# Designing a minibinder for a Xanthobacter cupin

The target was the (S)-ureidoglycine aminohydrolase cupin domain-containing protein from Xanthobacter.

Target sequence: MMPMRHRIREAAMTVRSIRFDPRPAVEAASSTTVHEWYQDRTGAFSAGFWASHPCEIAVTYEEDEFCVLIEGTVELTDASGHTETYEAGASFLIPSGFTGTWKSVTAVRKFYVVHLPKAPAAQTSTG

Starting binder sequence: NNEEYLEFFANATKEDLEKLKKELEEKLEELRKTRDPEKMREFREMLRDFIQAIADTLTDPDYDDEEQREDLLKIMSALRALRHEIQQLMAQQ

Structure prediction before any mutation:
Amino acid sequence: MMPMRHRIREAAMTVRSIRFDPRPAVEAASSTTVHEWYQDRTGAFSAGFWASHPCEIAVTYEEDEFCVLIEGTVELTDASGHTETYEAGASFLIPSGFTGTWKSVTAVRKFYVVHLPKAPAAQTSTG
Amino acid sequence: NNEEYLEFFANATKEDLEKLKKELEEKLEELRKTRDPEKMREFREMLRDFIQAIADTLTDPDYDDEEQREDLLKIMSALRALRHEIQQLMAQQ
Repeated sequence: MMPMRHRIREAAMTVRSIRFDPRPAVEAASSTTVHEWYQDRTGAFSAGFWASHPCEIAVTYEEDEFCVLIEGTVELTDASGHTETYEAGASFLIPSGFTGTWKSVTAVRKFYVVHLPKAPAAQTSTG
Repeated sequence: NNEEYLEFFANATKEDLEKLKKELEEKLEELRKTRDPEKMREFREMLRDFIQAIADTLTDPDYDDEEQREDLLKIMSALRALRHEIQQLMAQQ
């Protein structure tokens, strides 16, 4: 849709809160569904909704992810083999560097927030 | 961070990014068939590096191309989706 004769609003735009749909559509044919509701101007920060049918996924996280589990049961197993079980209502954070397994024991729905940590600056020896 | 990737994303046109997305989608389809663990790991790592390069480009204080910013943000979302898909594929080994 091509907008109007006026320029699309730019840096002077009013900043507004963003409503997340509390009941996003879930794809029946896909194992997972993602709705990204927000991404900041750098892409390092985003938020949205994720859902899955029962599944088990090997995961490696390069981003910090804060999760609010809306529905279902998750078993999150780390590299040592330690498993945490989270149920609907739980809030938890998966830090960048986490490697392990996400198991959706049941169908799962969650809201998420992710933050991509800044890569460590290359330390040049300041000779 | 790979200087080659930074240079690519800093200069990429919309057409360049659409081509990249298509090529990555085709690569994922190829990996669904071949299931080579080394190639899947390499693909995931490349996606990680692309995502970081875009974020580095967009956080550069001298960056001011608002039209390209929108295109880069769209591809960043697509790259995250591909990373999720390859992780699922790797779990099926």

All structures and binding effects here were computed rather than measured, and they may be mistaken.

## Helix 4 and the target's glutamates

The first candidate, Arg80Phe, was predicted to bind far more weakly than the starting design. In the binder's fourth helix, Arg80 had formed a salt bridge with the target's Glu63 and a hydrogen bond to the backbone of Gly43. Phenylalanine can supply neither, which may explain why the variant could not be placed reliably on the target.

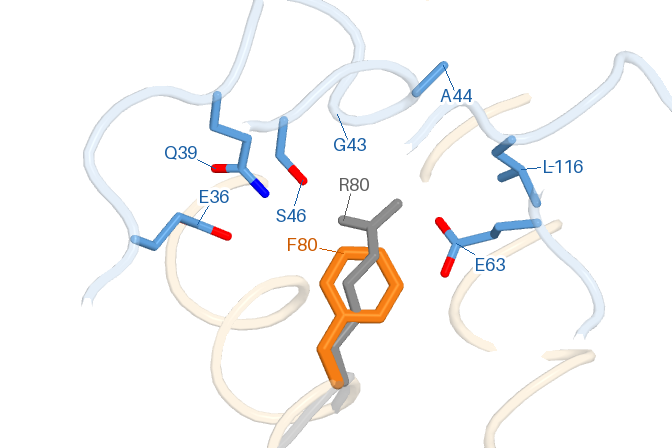
Arg80Phe laid onto the earlier pose near the target's Gly43 and Glu63, with the old side chain gray, the new one orange and target residues blue. Dashes in these pictures mark polar contacts in a single prediction; a bond that most other predictions lack is treated as absent in the text.

Glu66Asp/Arg83His/Gln88Pro was computed to be strongly unfavorable, leaving the binding geometry uncertain. All three positions lie in helix 4, where Glu66 had paired with the target's Arg41, Arg83 had bridged Glu62 and Glu63, and Gln88 had hydrogen-bonded to Ser31. Aspartate shortens the reach, histidine is usually uncharged and proline disrupts helices, so any of them could have contributed.

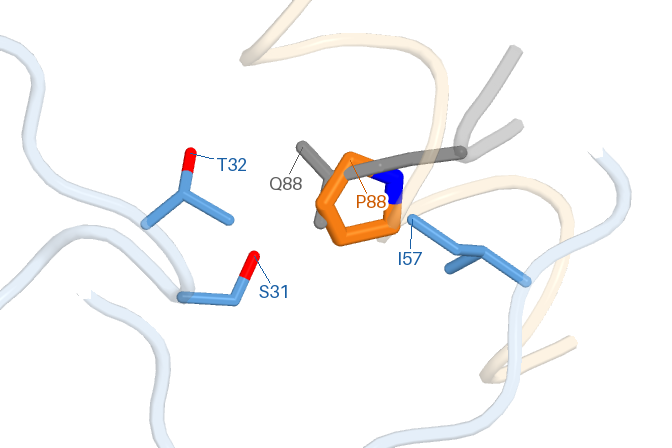
Gln88Pro beside the target's Ser31, Thr32 and Ile57.

On its own, Arg83Trp was predicted to be highly damaging, and no dependable complex emerged. A bulky, neutral ring had replaced the arginine that paired with the target's Glu62 and Glu63, suggesting that this acidic spot needed a positive partner.

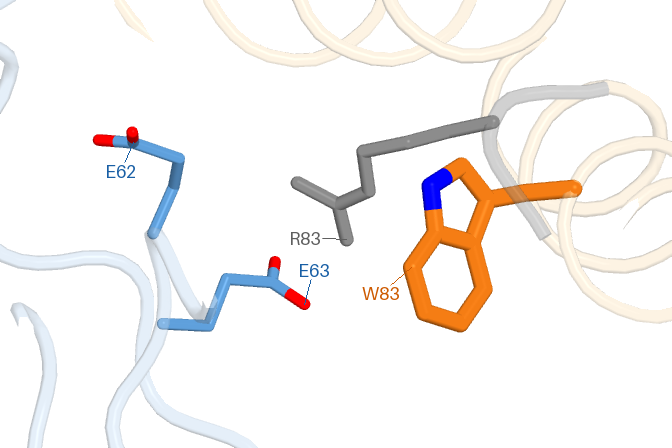
Arg83Trp next to the target's Glu62 and Glu63.

Arg48Ile/Leu58Gln/Met76Ala was predicted to bind worse. In the binder's helix 3, Ile48 still lay against the target's Glu62 and Gln58 against Thr42. In helix 4, however, the small Ala76 gave up methionine's contact with Gly43 and only grazed Qln39's side of the loop. Elsewhere, the binder's Arg83 lost its bridge to Glu62, and Arg80 switched from Glu63 to Glu36. That weaker hold on the glutamate pair may have outweighed new contacts from the binder's Ala55 to Ala44 and Leu73 to Thr42.

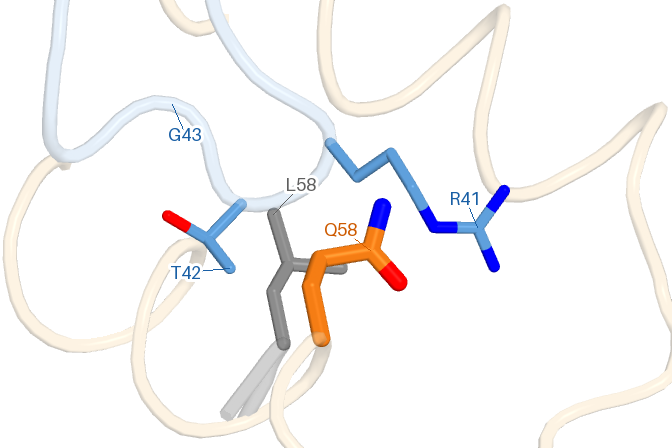
Leu58Gln alongside the target's Arg41, Thr42 and Gly43.

Arg83Lys was predicted to be tolerated, with essentially no change, and the parent sequence was kept. Lysine preserved the salt bridge to the target's Glu62, though not the one to Glu63. Set beside the tryptophan result, this suggested that a flexible positive side chain mattered more here than reaching both glutamates.

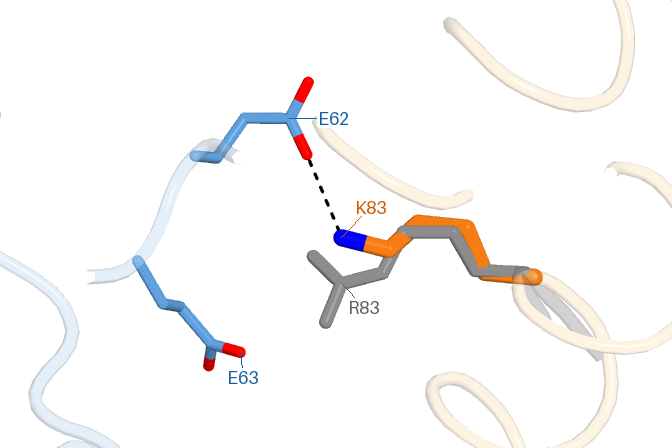
Arg83Lys with the target's Glu62 and Glu63.

## Helix 3 and the neighboring contacts

Ala55Val was predicted to bind more tightly and became the new parent sequence. The alanine in helix 3 had only brushed the target's Thr42 and Leu116, whereas valine sat against Gly43, Ala44 and Leu116. Its extra methyl groups probably filled spare room on this small nonpolar patch. The binder's Met76 also gained contact with Gln39, while Gln52 lost its contact with Ala119.

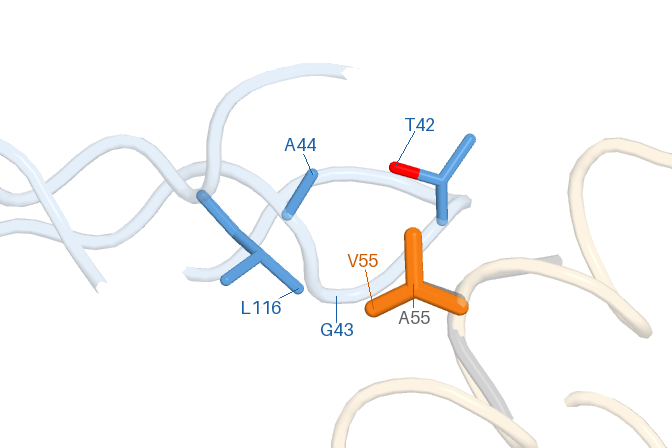
Ala55Val among the target's Thr42, Gly43, Ala44 and Leu116.

Two conservative mutations in helix 3, Arg44Lys/Ile51Val, were computed to be unfavorable. The binder's Arg44 had hydrogen-bonded to the backbone of the target's Thr60 and formed a salt bridge with Glu62, but lysine only skimmed those residues. Position 51 stayed marginal to the interface, and the binder's His84 lost its hydrogen bond to Trp50. Losing arginine's forked head group, which can serve two partners at once, was a plausible cause, though it was not tested alone.

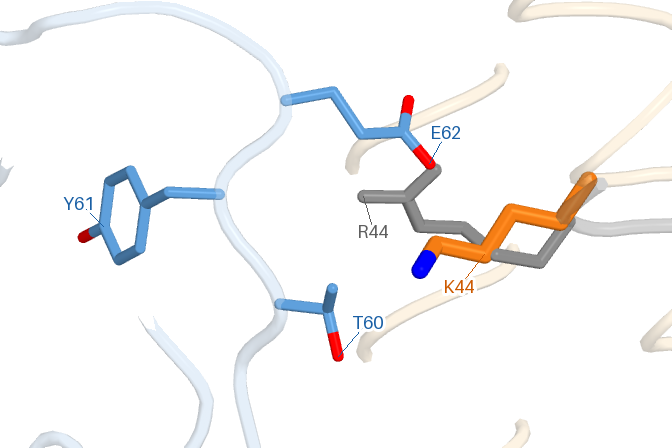
Arg44Lys near the target's Thr60, Tyr61 and Glu62.

Weaker binding was predicted for Thr59Ile/Glu66Arg/Ala91Met. At the binder's position 59, isoleucine rested on the target's Thr42 as threonine had. Met91, near the end of helix 4, extended alanine's contacts with Ile57 and Ala58 to Glu56 and Thr101. The charge reversal at position 66, though, removed the salt bridge to the target's Arg41 and left no lasting contact there, which may have cost more than the added surface returned.

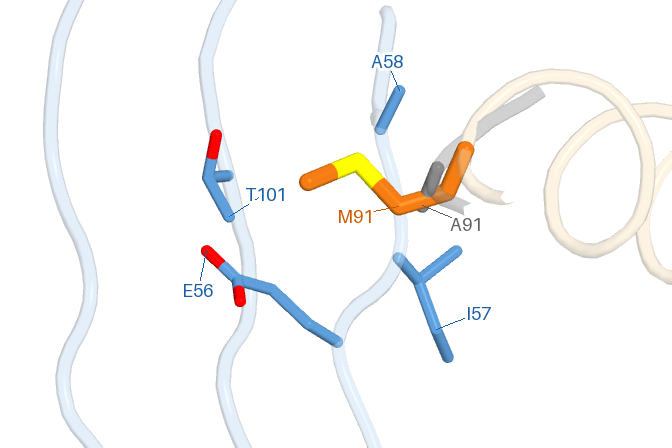
Ala91Met against the target's Glu56, Ile57, Ala58 and Thr101.

Gln52Tyr/Thr59Ile/Arg80Val was predicted to bind much worse, and its position on the target was unresolved. The binder's Gln52 had only lightly met Leu116 and Pro117, and Thr59 had lain against Thr42. Suspicion fell mainly on position 80, since valine, like phenylalanine, cannot reproduce arginine's bonds to the target's Gly43 and Glu63.

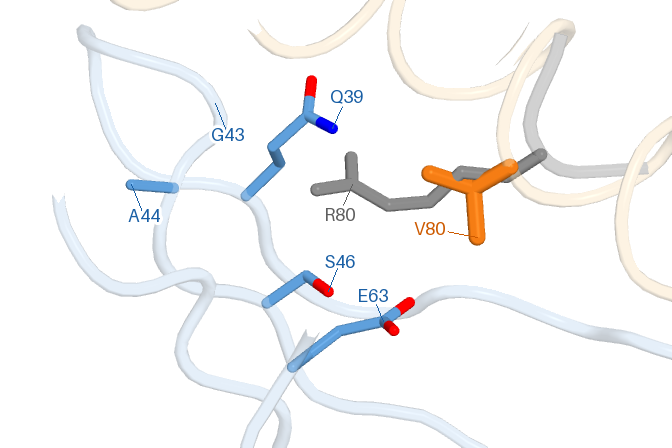
Arg80Val near the target's Gln39, Gly43 and Glu63.

## Around the target's Arg41 and Thr42

Arg48Lys/Leu58Tyr was computed to be very unfavorable and gave no trustworthy arrangement of the two proteins. The binder's Arg48 had leaned on the target's Glu62, and Leu58 on Thr42. Isoleucine and glutamine had earlier maintained those contacts, so one possibility was that tyrosine was too bulky to sit beside the Thr42 loop. The lysine could not be excluded.

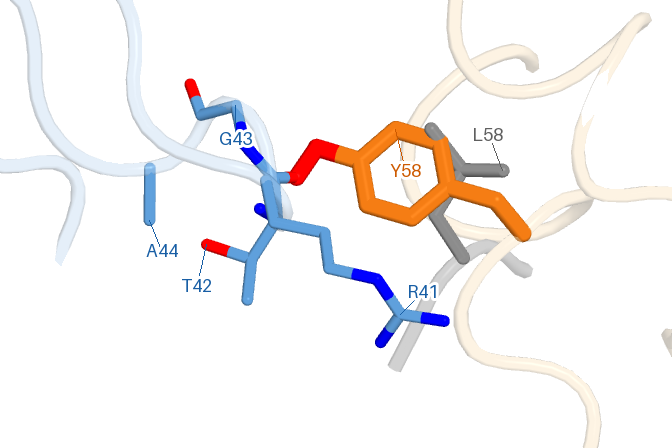
Leu58Tyr beside the target's loop from Arg41 to Ala44.

A large loss in binding was predicted for Leu73Glu/His84Met/Gln87Met, which had no well-defined bound structure. Along the binder's helix 4, Leu73 had nestled against the target's Gln39 and Arg41, His84 had touched Thr32 and hydrogen-bonded to Trp50, and Gln87 had loosely approached the stretch from Ile57 to Thr60. The mutations put a charge into a packing position and removed two polar side chains, and their effects could not be separated.

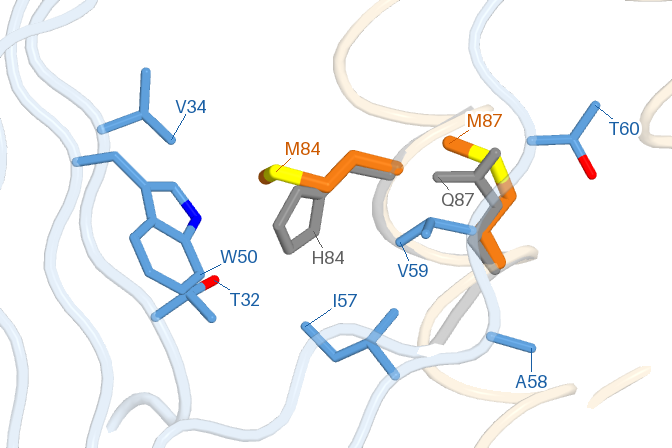
Gln87Met and His84Met laid onto the earlier pose near the target's Thr32, Trp50 and Ile57 to Thr60.

Arg69Met/Arg83Asp was predicted to be severely damaging, with no credible docking. In helix 4, Arg69 had lain along the target's Arg41 and hydrogen-bonded to its backbone despite their like charges. Methionine's side chain could not donate that bond. Meanwhile, Asp83 would bring a negative charge toward the target's Glu62 and Glu63, probably turning attraction into repulsion.

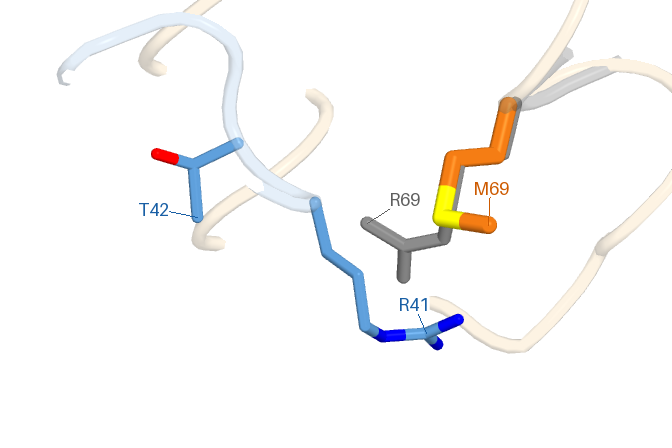
Arg69Met laid onto the earlier pose by the target's Arg41 and Thr42.

Leu58Phe/Arg69Leu was predicted to bind far more weakly, and the complex again remained uncertain. Leucine at the binder's position 69 would relieve the like-charge encounter with the target's Arg41 but forfeit the backbone hydrogen bond. Phenylalanine at position 58 might crowd Thr42, as suspected for tyrosine. Either explanation fit, and neither was isolated.

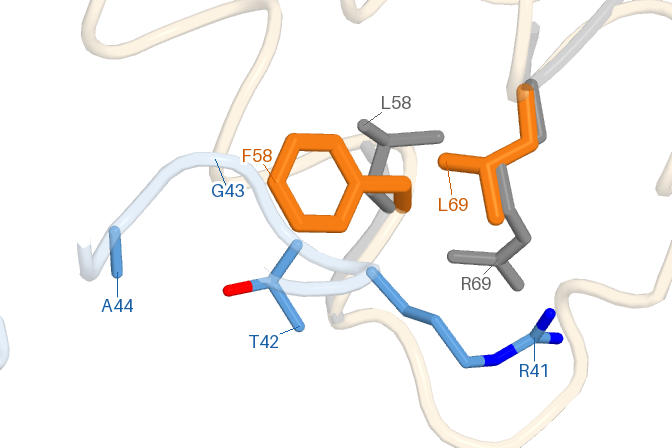
Arg69Leu and Leu58Phe laid onto the earlier pose around the target's Arg41, Thr42, Gly43 and Ala44.

## The Leu116 loop, the Ile57 strand and Gln39

Asn2Ile/Gln52Tyr/Met76Ile was predicted to be advantageous, and all three mutations entered the parent sequence. Where the binder's Gln52 had scarcely reached the target, tyrosine lay against Glu62, Leu116 and Ala119. Ile76 made lighter contact with Gln39 and Gly43 than methionine had, and position 2, in helix 1, stayed off the interface. The broad aromatic ring was the likeliest source of the gain, although it was never tried alone. Its success here also strengthened the suspicion against Arg80Val in the earlier candidate containing Tyr52.

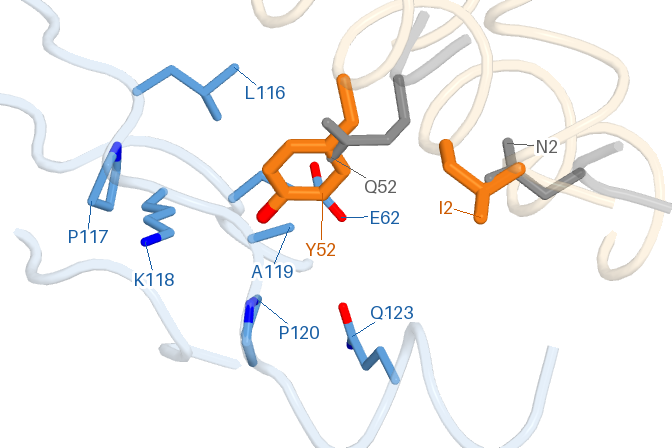
Gln52Tyr and Asn2Ile, shown with the target's Glu62 and the loop from Leu116 to Pro120.

Tighter binding was predicted for Gln88Ile/Ala91Ser, and this pair in helix 4 was carried forward. Ile88 gave up glutamine's hydrogen bond to the target's Ser31 but stayed against Ile57, a good match for a nonpolar side chain. Ser91 also kept contact with Ile57 and added a hydrogen bond to the backbone of Ala58. Nearby, the binder's His84 gained a hydrogen bond to Thr32 and contact with Trp50. The end of the helix seemed better seated, though neither mutation could be credited alone.

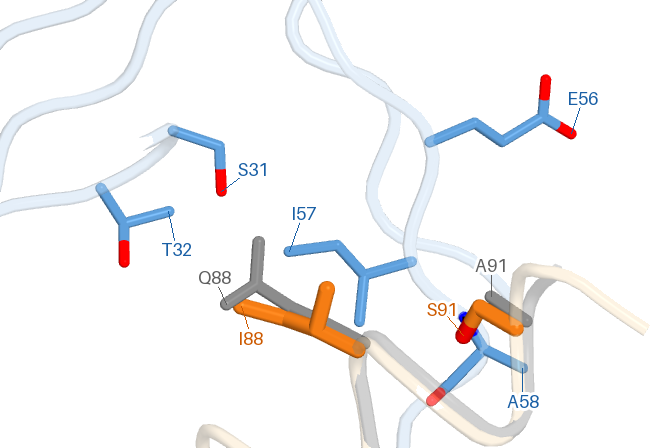
Ala91Ser and Gln88Ile near the target's Ser31, Thr32, Ile57 and Ala58.

Ile2Glu/Leu73Met/Arg80Tyr was predicted to bind worse and was not kept. The binder's position 2 remained out of contact. Met73 touched the target's Gln39, Arg41 and Gly43, but the backbone hydrogen bond between position 73 and Gln39 disappeared. Tyr80 retained the hydrogen bond to Gly43 while losing the salt bridge to Glu63, which may explain a milder setback than those with phenylalanine or valine. The binder's Ile76 gained contact with Gly43, but Ser77 lost its bond to Glu36, His84 loosened against Thr32, and Ile88 left Ile57.

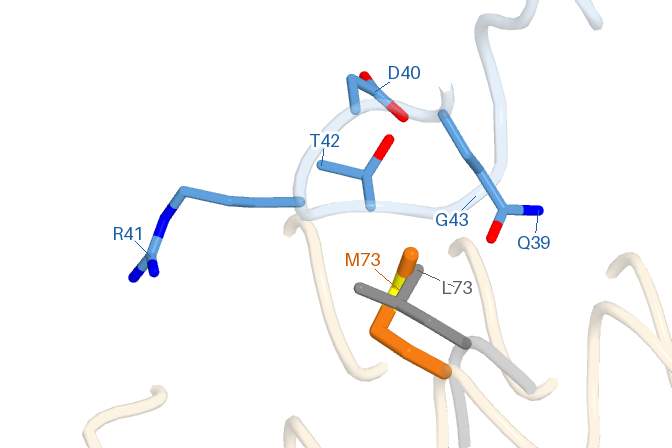
Leu73Met along the target's residues Gln39 to Gly43.

## The assembled interface

The best design carried Asn2Ile/Gln52Tyr/Ala55Val/Met76Ile/Gln88Ile/Ala91Ser. It was predicted to bind far better than the starting design, with a confidently modelled interface.

Final binder sequence: NIEEYLEFFANATKEDLEKLKKELEEKLEELRKTRDPEKMREFREMLRDFIYAIVDTLTDPDYDDEEQREDLLKIISALRALRHEIQILMSQQ

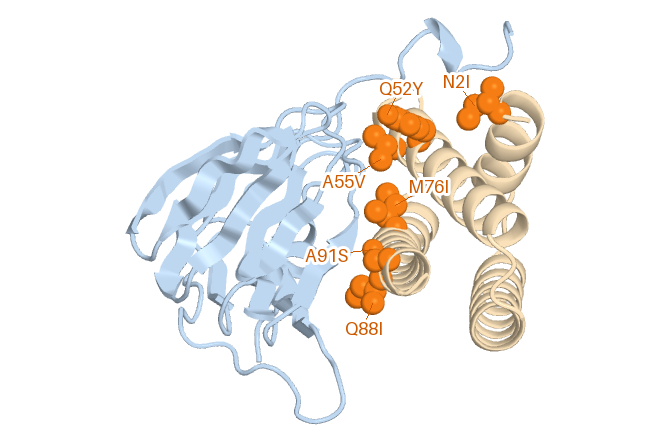
The whole final complex, with the target pale blue, the binder pale orange and the side chains that differ from the start as orange spheres.

The predictions favored positive charge facing the target's Glu62 and Glu63: arginine at binder positions 44 and 80, and arginine or lysine at 83. Around the target's Arg41, they favored keeping the binder's Glu66 for its salt bridge, Arg69 for its backbone hydrogen bond and Leu73 for packing, although these were changed only in combinations.

On helix 3, the preferred binder offered a compact valine at 55 to the target's Ala44 and Leu116, a broad tyrosine at 52 to Leu116 and Ala119, and leucine at 58 to Thr42. On helix 4, it kept His84 against Thr32 and Trp50, with a nonpolar isoleucine at 88 on Ile57 and a small hydrogen-bond donor, serine, at 91 beside Ala58.

The predictions argued most directly against nonpolar rings at binder positions 80 and 83. With less certainty, they also disfavored negative charge at 73 or 83, positive charge at 66, aromatic bulk at 58 and proline within helix 4.